The target is an HTH luxR-type domain-containing protein from Burkholderiaceae.

Target sequence: MHVGNSTGRHRPKALPSVHSPPAKASLSARELTIAQLVISGRSSKEIAKALAISPATVRKHRENIFRRVGVHSAVQLSVWWSQP

Starting nanobody, numbered sequentially along the chain: QVQLVESGGGSVQAGGSLRLSCAASGSNFSIYSFGWYRQAPGKQRELVAAISSYGRTLYADFVKGRFTISRDNAKNTVYLQMNSLKPEDTAVYYCKATLWRGLGGRILEEYWGQGTQVTVSS

Here is the predicted structure of the unmutated complex.
């Protein structure tokens, strides 16, 4: 059982700052469509079916979307869009 | 039930500016996300810019910083400020309202305006 604060202990090197994603982003027309579907909770398989493309292609677009918005997951994209 | 009415379209010379307005009525404006779409003759309708209920914005790359989407919750209005207009921007512009179920939720409601014509001459 670990109890108490470690006063005076060496603190780990600070983690890199988590920067807030920018308030705006620019995407290709296809990626803009896919981003809205990801925000709506659609899986890569569902998006692929809706757009008649492969799930692998959807995953590649998702990677680009996340990079351009500055997030790392579909959950983070949805939070960025839907939360202050 | 939301009703959307676009205005502010018209004819302008290349390099000019226009400000489109989308007035919304019939529901709580502040919970909706909005988008501006455009459709040129013979082309598919395409998303130009979108704004969430909390003010996050997404733009199509072809906008290249020339357009700005904004919202005024007190006036129940969404705007598209269009600067440095090009003949290629000629289209009917449509406003869309979207309500999401919640975080990661599916679309619950979707409404379209009637459109407003933008014509950019050389």
């Amino acid at each position: 059982m670990h109890v108490g604060n470690s006063t005076g202990r060496h603190r780990p090197k600070a983690l890199p700052s988590v920067h807030s994603p920018p308030a705006k982003a620019s995407l290709s027309a296809r990626e803009l469509t896919i981003a809205q579907l990801v925000i709506s909770g659609r899986s890569s398989k569902e998006i692929a079916k809706a757009l008649a493309i492969s799930p692998a292609t959807v995953r590649k677009h998702r990677e680009n979307i996340f990079r351009r918005v500055g997030v790392h997951s579909a959950v983070q994209l949805s939070v960025w869009w839907s939360q202050p | 039930q939301v009703q959307l009415v676009e205005s502010g379209g018209g004819s302008v010379q290349a390099g000019g500016s226009l400000r489109l307005s989308c007035a919304a009525s019939g529901s709580n404006f502040s919970i909706y996300s909005f988008g501006w779409y455009r459709q040129a003759p013979g082309k598919q309708r395409e998303l130009v810019a979108a704004i969430s209920s909390y003010g996050r914005t997404l733009y199509a790359d072809f906008v290249k910083g020339r357009f700005t989407i904004s919202r005024d919750n007190a006036k129940n209005t969404v705007y598209l400020q269009m600067n440095s207009l090009k003949p290629e921007d000629t289209a009917v512009y449509y406003c869309k309202a979207t309500l999401w179920r919640g975080l990661g939720g599916r679309i619950l409601e979707e409404y379209w305006g009637q459109g407003t014509q933008v014509t950019v001459s050389s």

All structures and binding effects here are computed rather than measured, so they may be mistaken.

The first variant, G105->P in CDR3, ranks about the same as the starting design, which remains the incumbent. Glycine only grazes the target's I39, S40 and G41, and proline does no more. Elsewhere, binder R56 gains a hydrogen bond to the backbone of target P84, while binder L103 loses its packing against target S78 and V79.

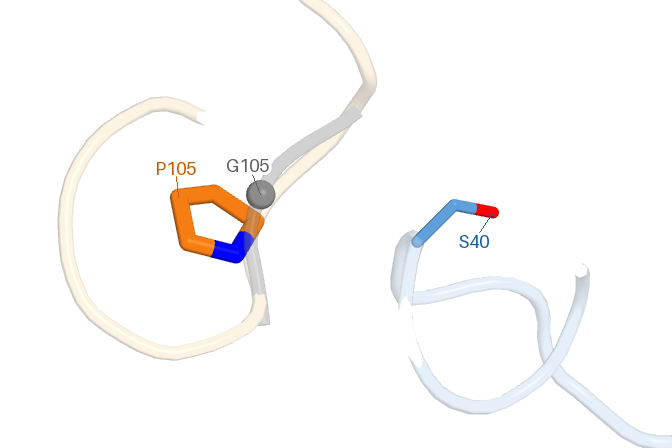
G105->P beside target S40, with the old side chain in gray, the new one in orange and the target in blue. Throughout, dashed lines are the polar contacts of just the one model drawn; only those that persist from model to model count as bonds in the text.

S52->N, in CDR2, is predicted to bind far worse. The serine sits against the target's W81 and hydrogen-bonds to its backbone, whereas with asparagine the nanobody cannot be placed with confidence. A small hydroxyl probably fits this close approach in a way that a longer amide cannot.

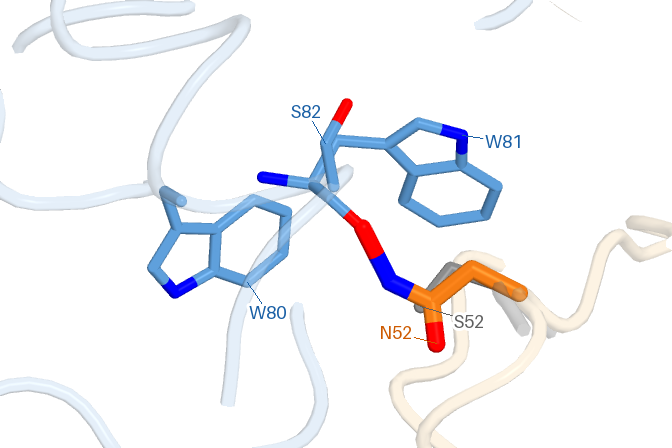
S52->N with target W80, W81 and S82.

With L103->G in CDR3, the predicted effect is negative. Leucine rests on the target's helical S78 and V79, and the glycine variant yields no reliable pose. Losing the side chain presumably removes hydrophobic contact and loosens the loop.

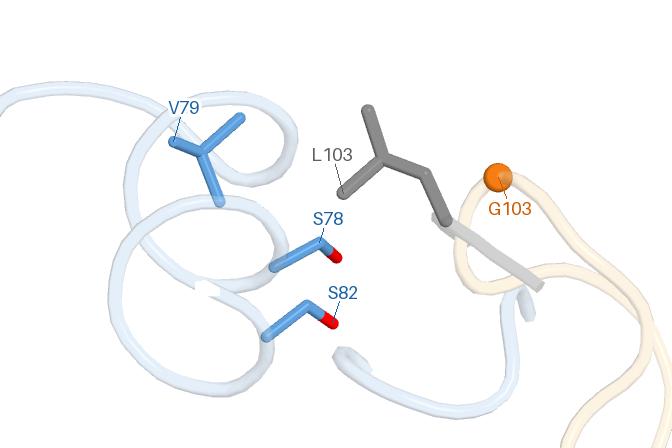
L103->G near target S78, V79 and S82.

R56->H, in CDR2, comes out behind in the prediction. Arginine lies against the target's A23, W80 and W81 and hydrogen-bonds to the W80 backbone. Histidine keeps the bond and packing with W80 and adds a bond to the backbone of target Q83, but gives up A23 and W81. The added bond apparently does not make up for the shorter reach.

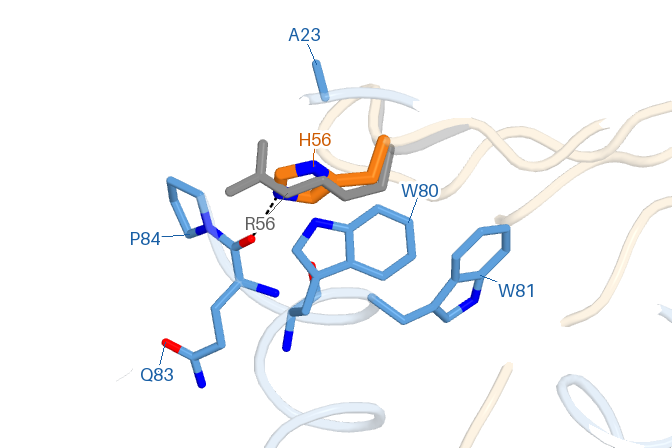
R56->H among target A23, W80, W81, Q83 and P84.

W100->V, in CDR3, is predicted to bind better and becomes the incumbent. Tryptophan contacts the target's helical I39 and S40, while valine keeps only S40. Binder L103 now reaches target Q83, and binder S33 loses its hydrogen bond to target W81. These contacts do not readily explain the gain, though a smaller residue may let the loop settle more comfortably.

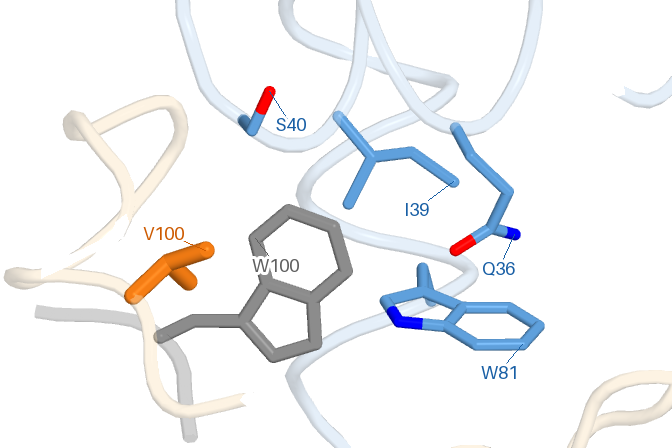
W100->V with target Q36, I39, S40 and W81.

I107->L, also in CDR3, leaves the prediction essentially unchanged and is not kept. Isoleucine's packing against target S40 gives way to a backbone-to-backbone hydrogen bond with the same residue, and binder S33 recovers its bond to target W81. The trade appears to be even.

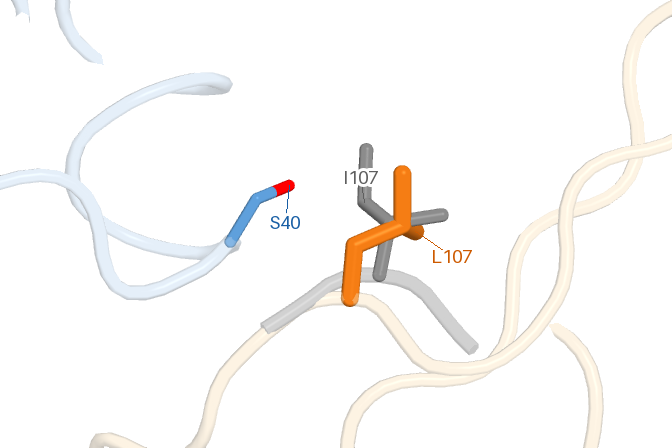
I107->L next to target S40.

L103->V is predicted to stabilize the complex, and it joins V100 in the incumbent. Leucine at this stage touches the target's V79 and Q83, whereas valine sits on S78 and V79, both in the helix. Given that glycine ranks worse here, the position seems to want a hydrophobic side chain, with a compact, branched one fitting the helix more neatly.

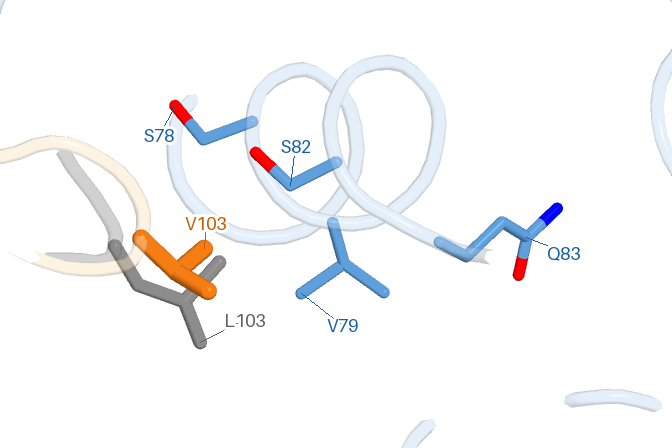
L103->V against target S78, V79, S82 and Q83.

R56->F ranks far worse than the incumbent. Arginine spans the target's A23, W80 and W81, but with phenylalanine no trustworthy arrangement of the complex emerges. A ring might look like a natural partner for tryptophans, yet this one is rigid and cannot donate arginine's hydrogen bond, and either feature could matter.

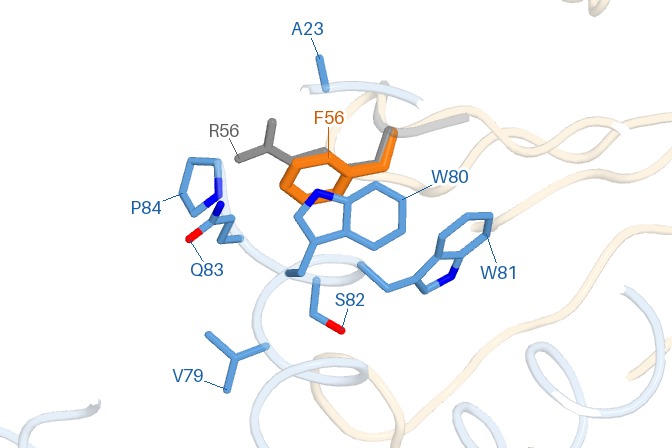
R56->F laid onto the earlier design's pose, with target A23 and V79 through P84.

For G105->R, the predicted effect is strongly negative. Glycine skims the target's I39, S40 and G41, and arginine, for all its length, only brushes S40 and G41. In the binder's CDR2, R56 gains a bond to the backbone of target P84, but its packing on target A23 disappears, as does binder T57's backbone bond to A23. The cost may therefore come from a disturbance across the interface.

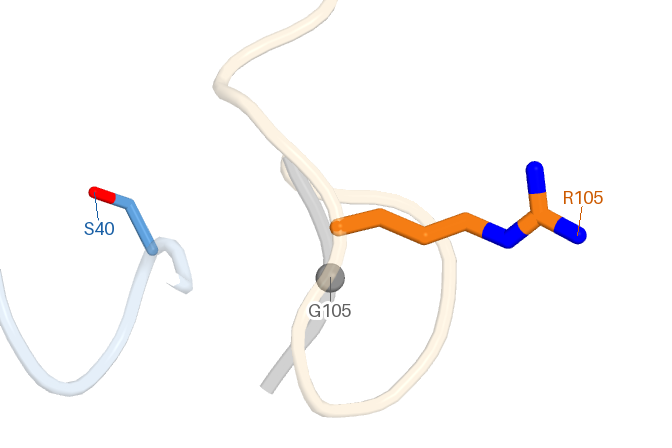
G105->R beside target S40.

Y54->G, in CDR2, comes out ahead in the prediction and is carried forward with both valines. Tyrosine lies against the target's S82, Q83 and P84, while glycine hardly meets Q83 and P84. Binder R56 moves its hydrogen bond from the backbone of target W80 to that of P84. Lost packing is no explanation for a gain, but perhaps removing the ring leaves room for the target's C-terminal tail, or glycine eases the CDR2 turn.

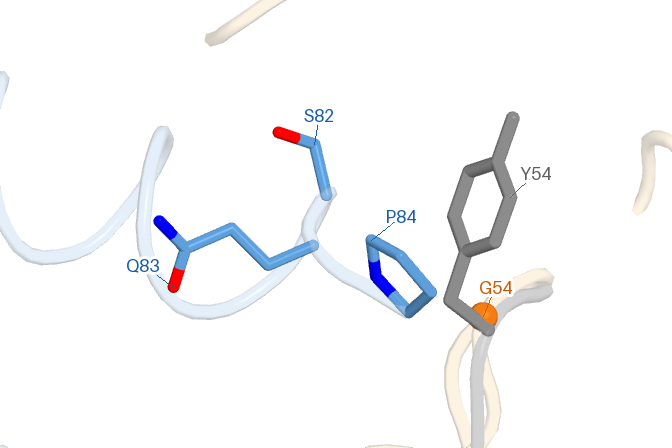
Y54->G with target S82, Q83 and P84.

R56->Q is predicted to destabilize the complex severely. In the incumbent, arginine contacts the target's A23, W80, W81 and Q83 and bonds to the P84 backbone. Glutamine retains the tryptophans and the P84 bond, and even hydrogen-bonds to W80, but loses A23 and Q83. Binder T57 and D61 also lose hydrogen bonds to target A25 and S26, respectively, and binder S33 swaps packing on target W81 for a hydrogen bond. This suggests that arginine helps hold the neighbouring binder strand against the target.

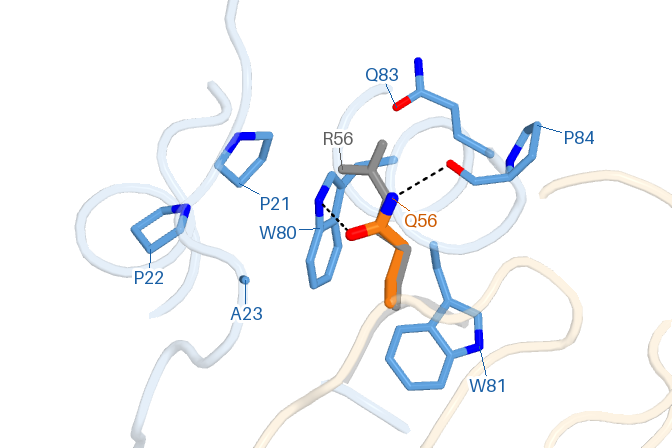
R56->Q among target P21, P22, A23, W80, W81, Q83 and P84.

G55->P, in CDR2, comes out level, so the incumbent stands. Glycine makes only glancing contact with target A23, while proline leans on target P84. Binder R56 shifts its hydrogen bond from the target's P84 backbone back to W80, and the rearrangement brings no evident net benefit.

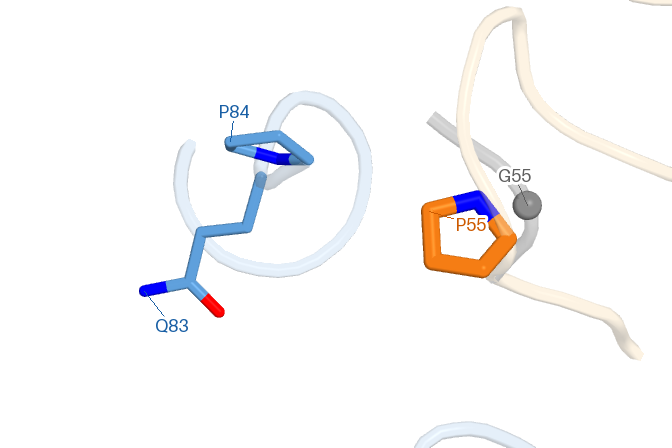
G55->P near target Q83 and P84.

L58->F, in CDR2, is predicted to bind much worse. Leucine nestles among the target's A25, L27, L32, W80 and W81, a hydrophobic patch where the strand meets the helices. The phenylalanine variant has no dependable pose, plausibly because the larger, flat ring does not fit that space.

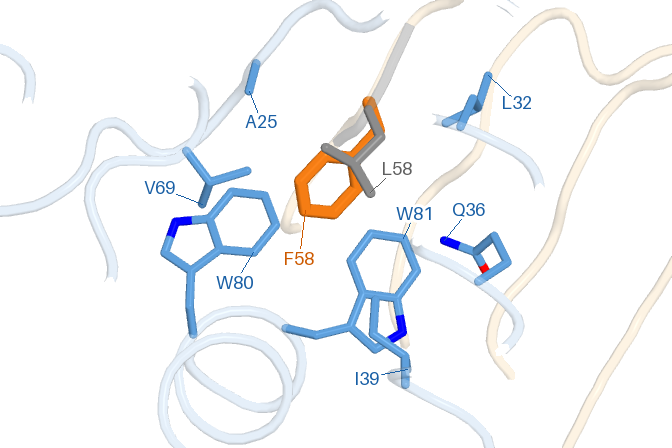
L58->F laid onto the earlier design's pose, with target A25, L32, Q36, I39, V69, W80 and W81.

The predicted effect of I107->V is neutral, and isoleucine stays. Shortening the side chain reduces its packing against target S40 to a faint touch. Together with the leucine result, this suggests that the contact contributes little.

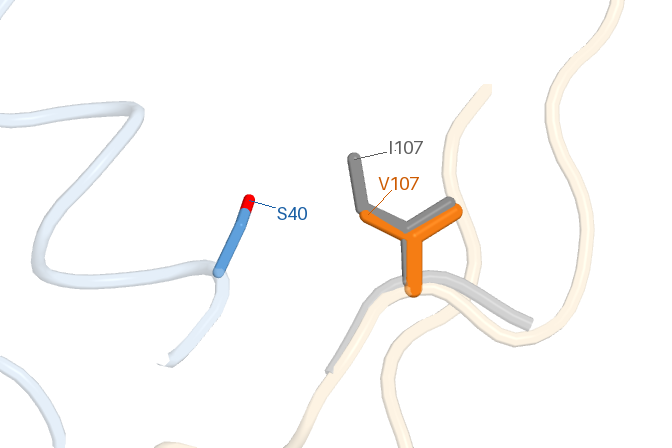
I107->V next to target S40.

L58->N falls far behind in the prediction. Leucine's seat among the target's A25, L27, L32, W80 and W81 gives way to a complex that cannot be modelled confidently. Asparagine is close to leucine in size, so the likely problem is a polar amide in a greasy site. Taken with phenylalanine, it implies that both shape and hydrophobicity count.

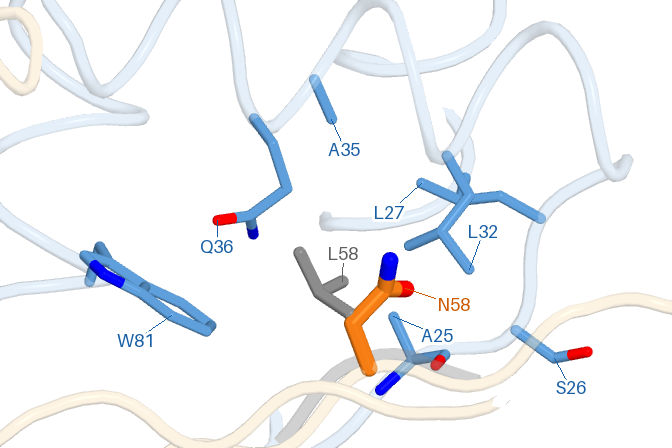
L58->N laid onto the earlier design's pose, with target A25, S26, L27, L32, A35, Q36 and W81.

R56->Y is predicted to bind far worse. Tyrosine packs against the target's P22, A23, W80 and Q83 and hydrogen-bonds to Q83, but lacks arginine's contact with W81 and its bond to the P84 backbone. A well-engaged ring thus seems a poor substitute for a flexible, positively charged side chain.

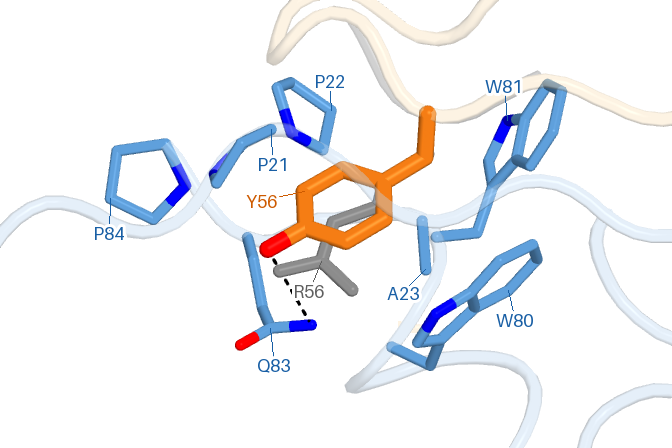
R56->Y among target P21, P22, A23, W80, W81, Q83 and P84.

S52->M has a strongly negative predicted effect. Serine tucks against target W81 and bonds to its backbone, while methionine leaves the binding mode uncertain. With both a polar and a nonpolar replacement faring badly, lack of room is the simplest inference.

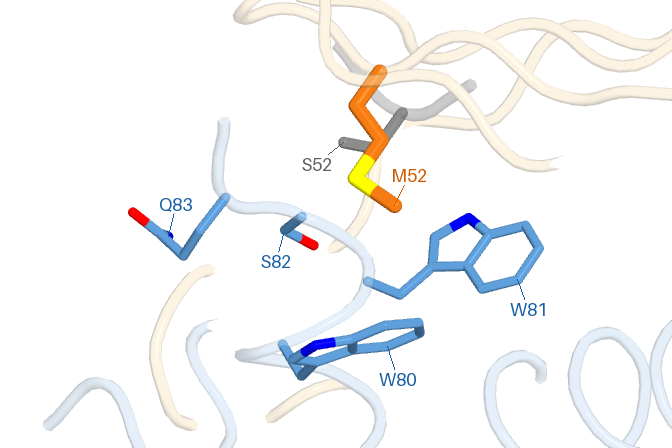
S52->M with target W80, W81, S82 and Q83.

I51->V, in CDR2, makes no appreciable difference to the ranking and is not adopted. Either residue scarcely contacts target W81, so trimming a methyl group probably leaves the interface much as it is.

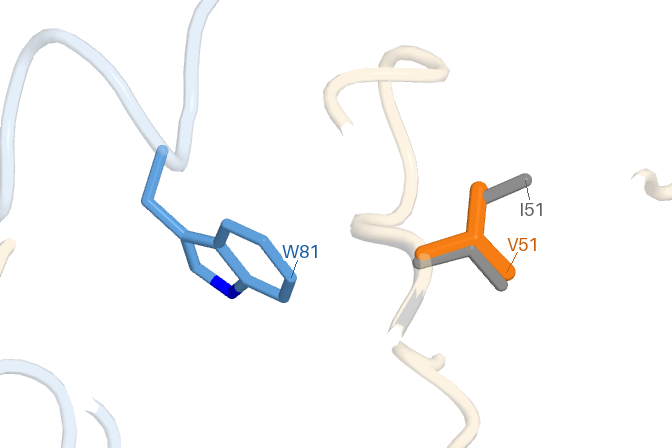
I51->V near target W81.

R56->G is predicted to destabilize the complex greatly. Arginine's packing against the target's A23, W80, W81 and Q83 and its bond to P84 are replaced by marginal contact with P22, A23 and W81. Binder S33 also stops packing against target W81. Unlike the tyrosine at position 54, this large side chain appears to be doing essential work.

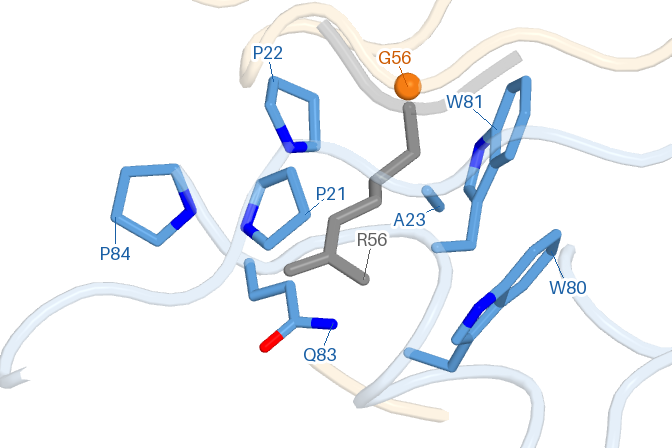
R56->G among target P21, P22, A23, W80, W81, Q83 and P84.

The best design overall carries Y54->G/W100->V/L103->V. It is predicted to bind far better than the starting nanobody, and its interface is modelled with confidence.

Final sequence: QVQLVESGGGSVQAGGSLRLSCAASGSNFSIYSFGWYRQAPGKQRELVAAISSGGRTLYADFVKGRFTISRDNAKNTVYLQMNSLKPEDTAVYYCKATLVRGVGGRILEEYWGQGTQVTVSS

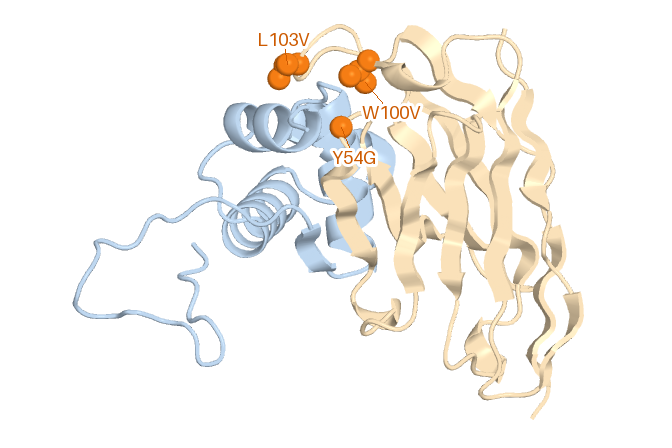
The whole final complex, with the target in pale blue, the binder in pale orange and the side chains that differ from the start as orange spheres.

The predictions favor a binder that grips the target's W80 and W81 and the nearby strand through CDR2. Binder position 52 wants a small serine that can bond to the target's W81 backbone, and position 58 wants leucine in the hydrophobic patch. Position 56 wants arginine, reaching from target A23 across the tryptophans to the C-terminal tail. In the model, binder T57 and Y59 add backbone pairing along target A23, A25 and L27, while binder D61 and R106 form salt bridges with target R68 and E46, respectively, although no variant tests these positions.

Around that core, the predictions favor less bulk: glycine at binder position 54 and valine at 100 and 103. Conservative changes at 51 and 107, or proline at 55 or 105, are tolerated without benefit. The things to avoid are enlarging the binder's S52, replacing R56, putting an aromatic or polar residue at 58, stripping 103 down to glycine and placing arginine at 105.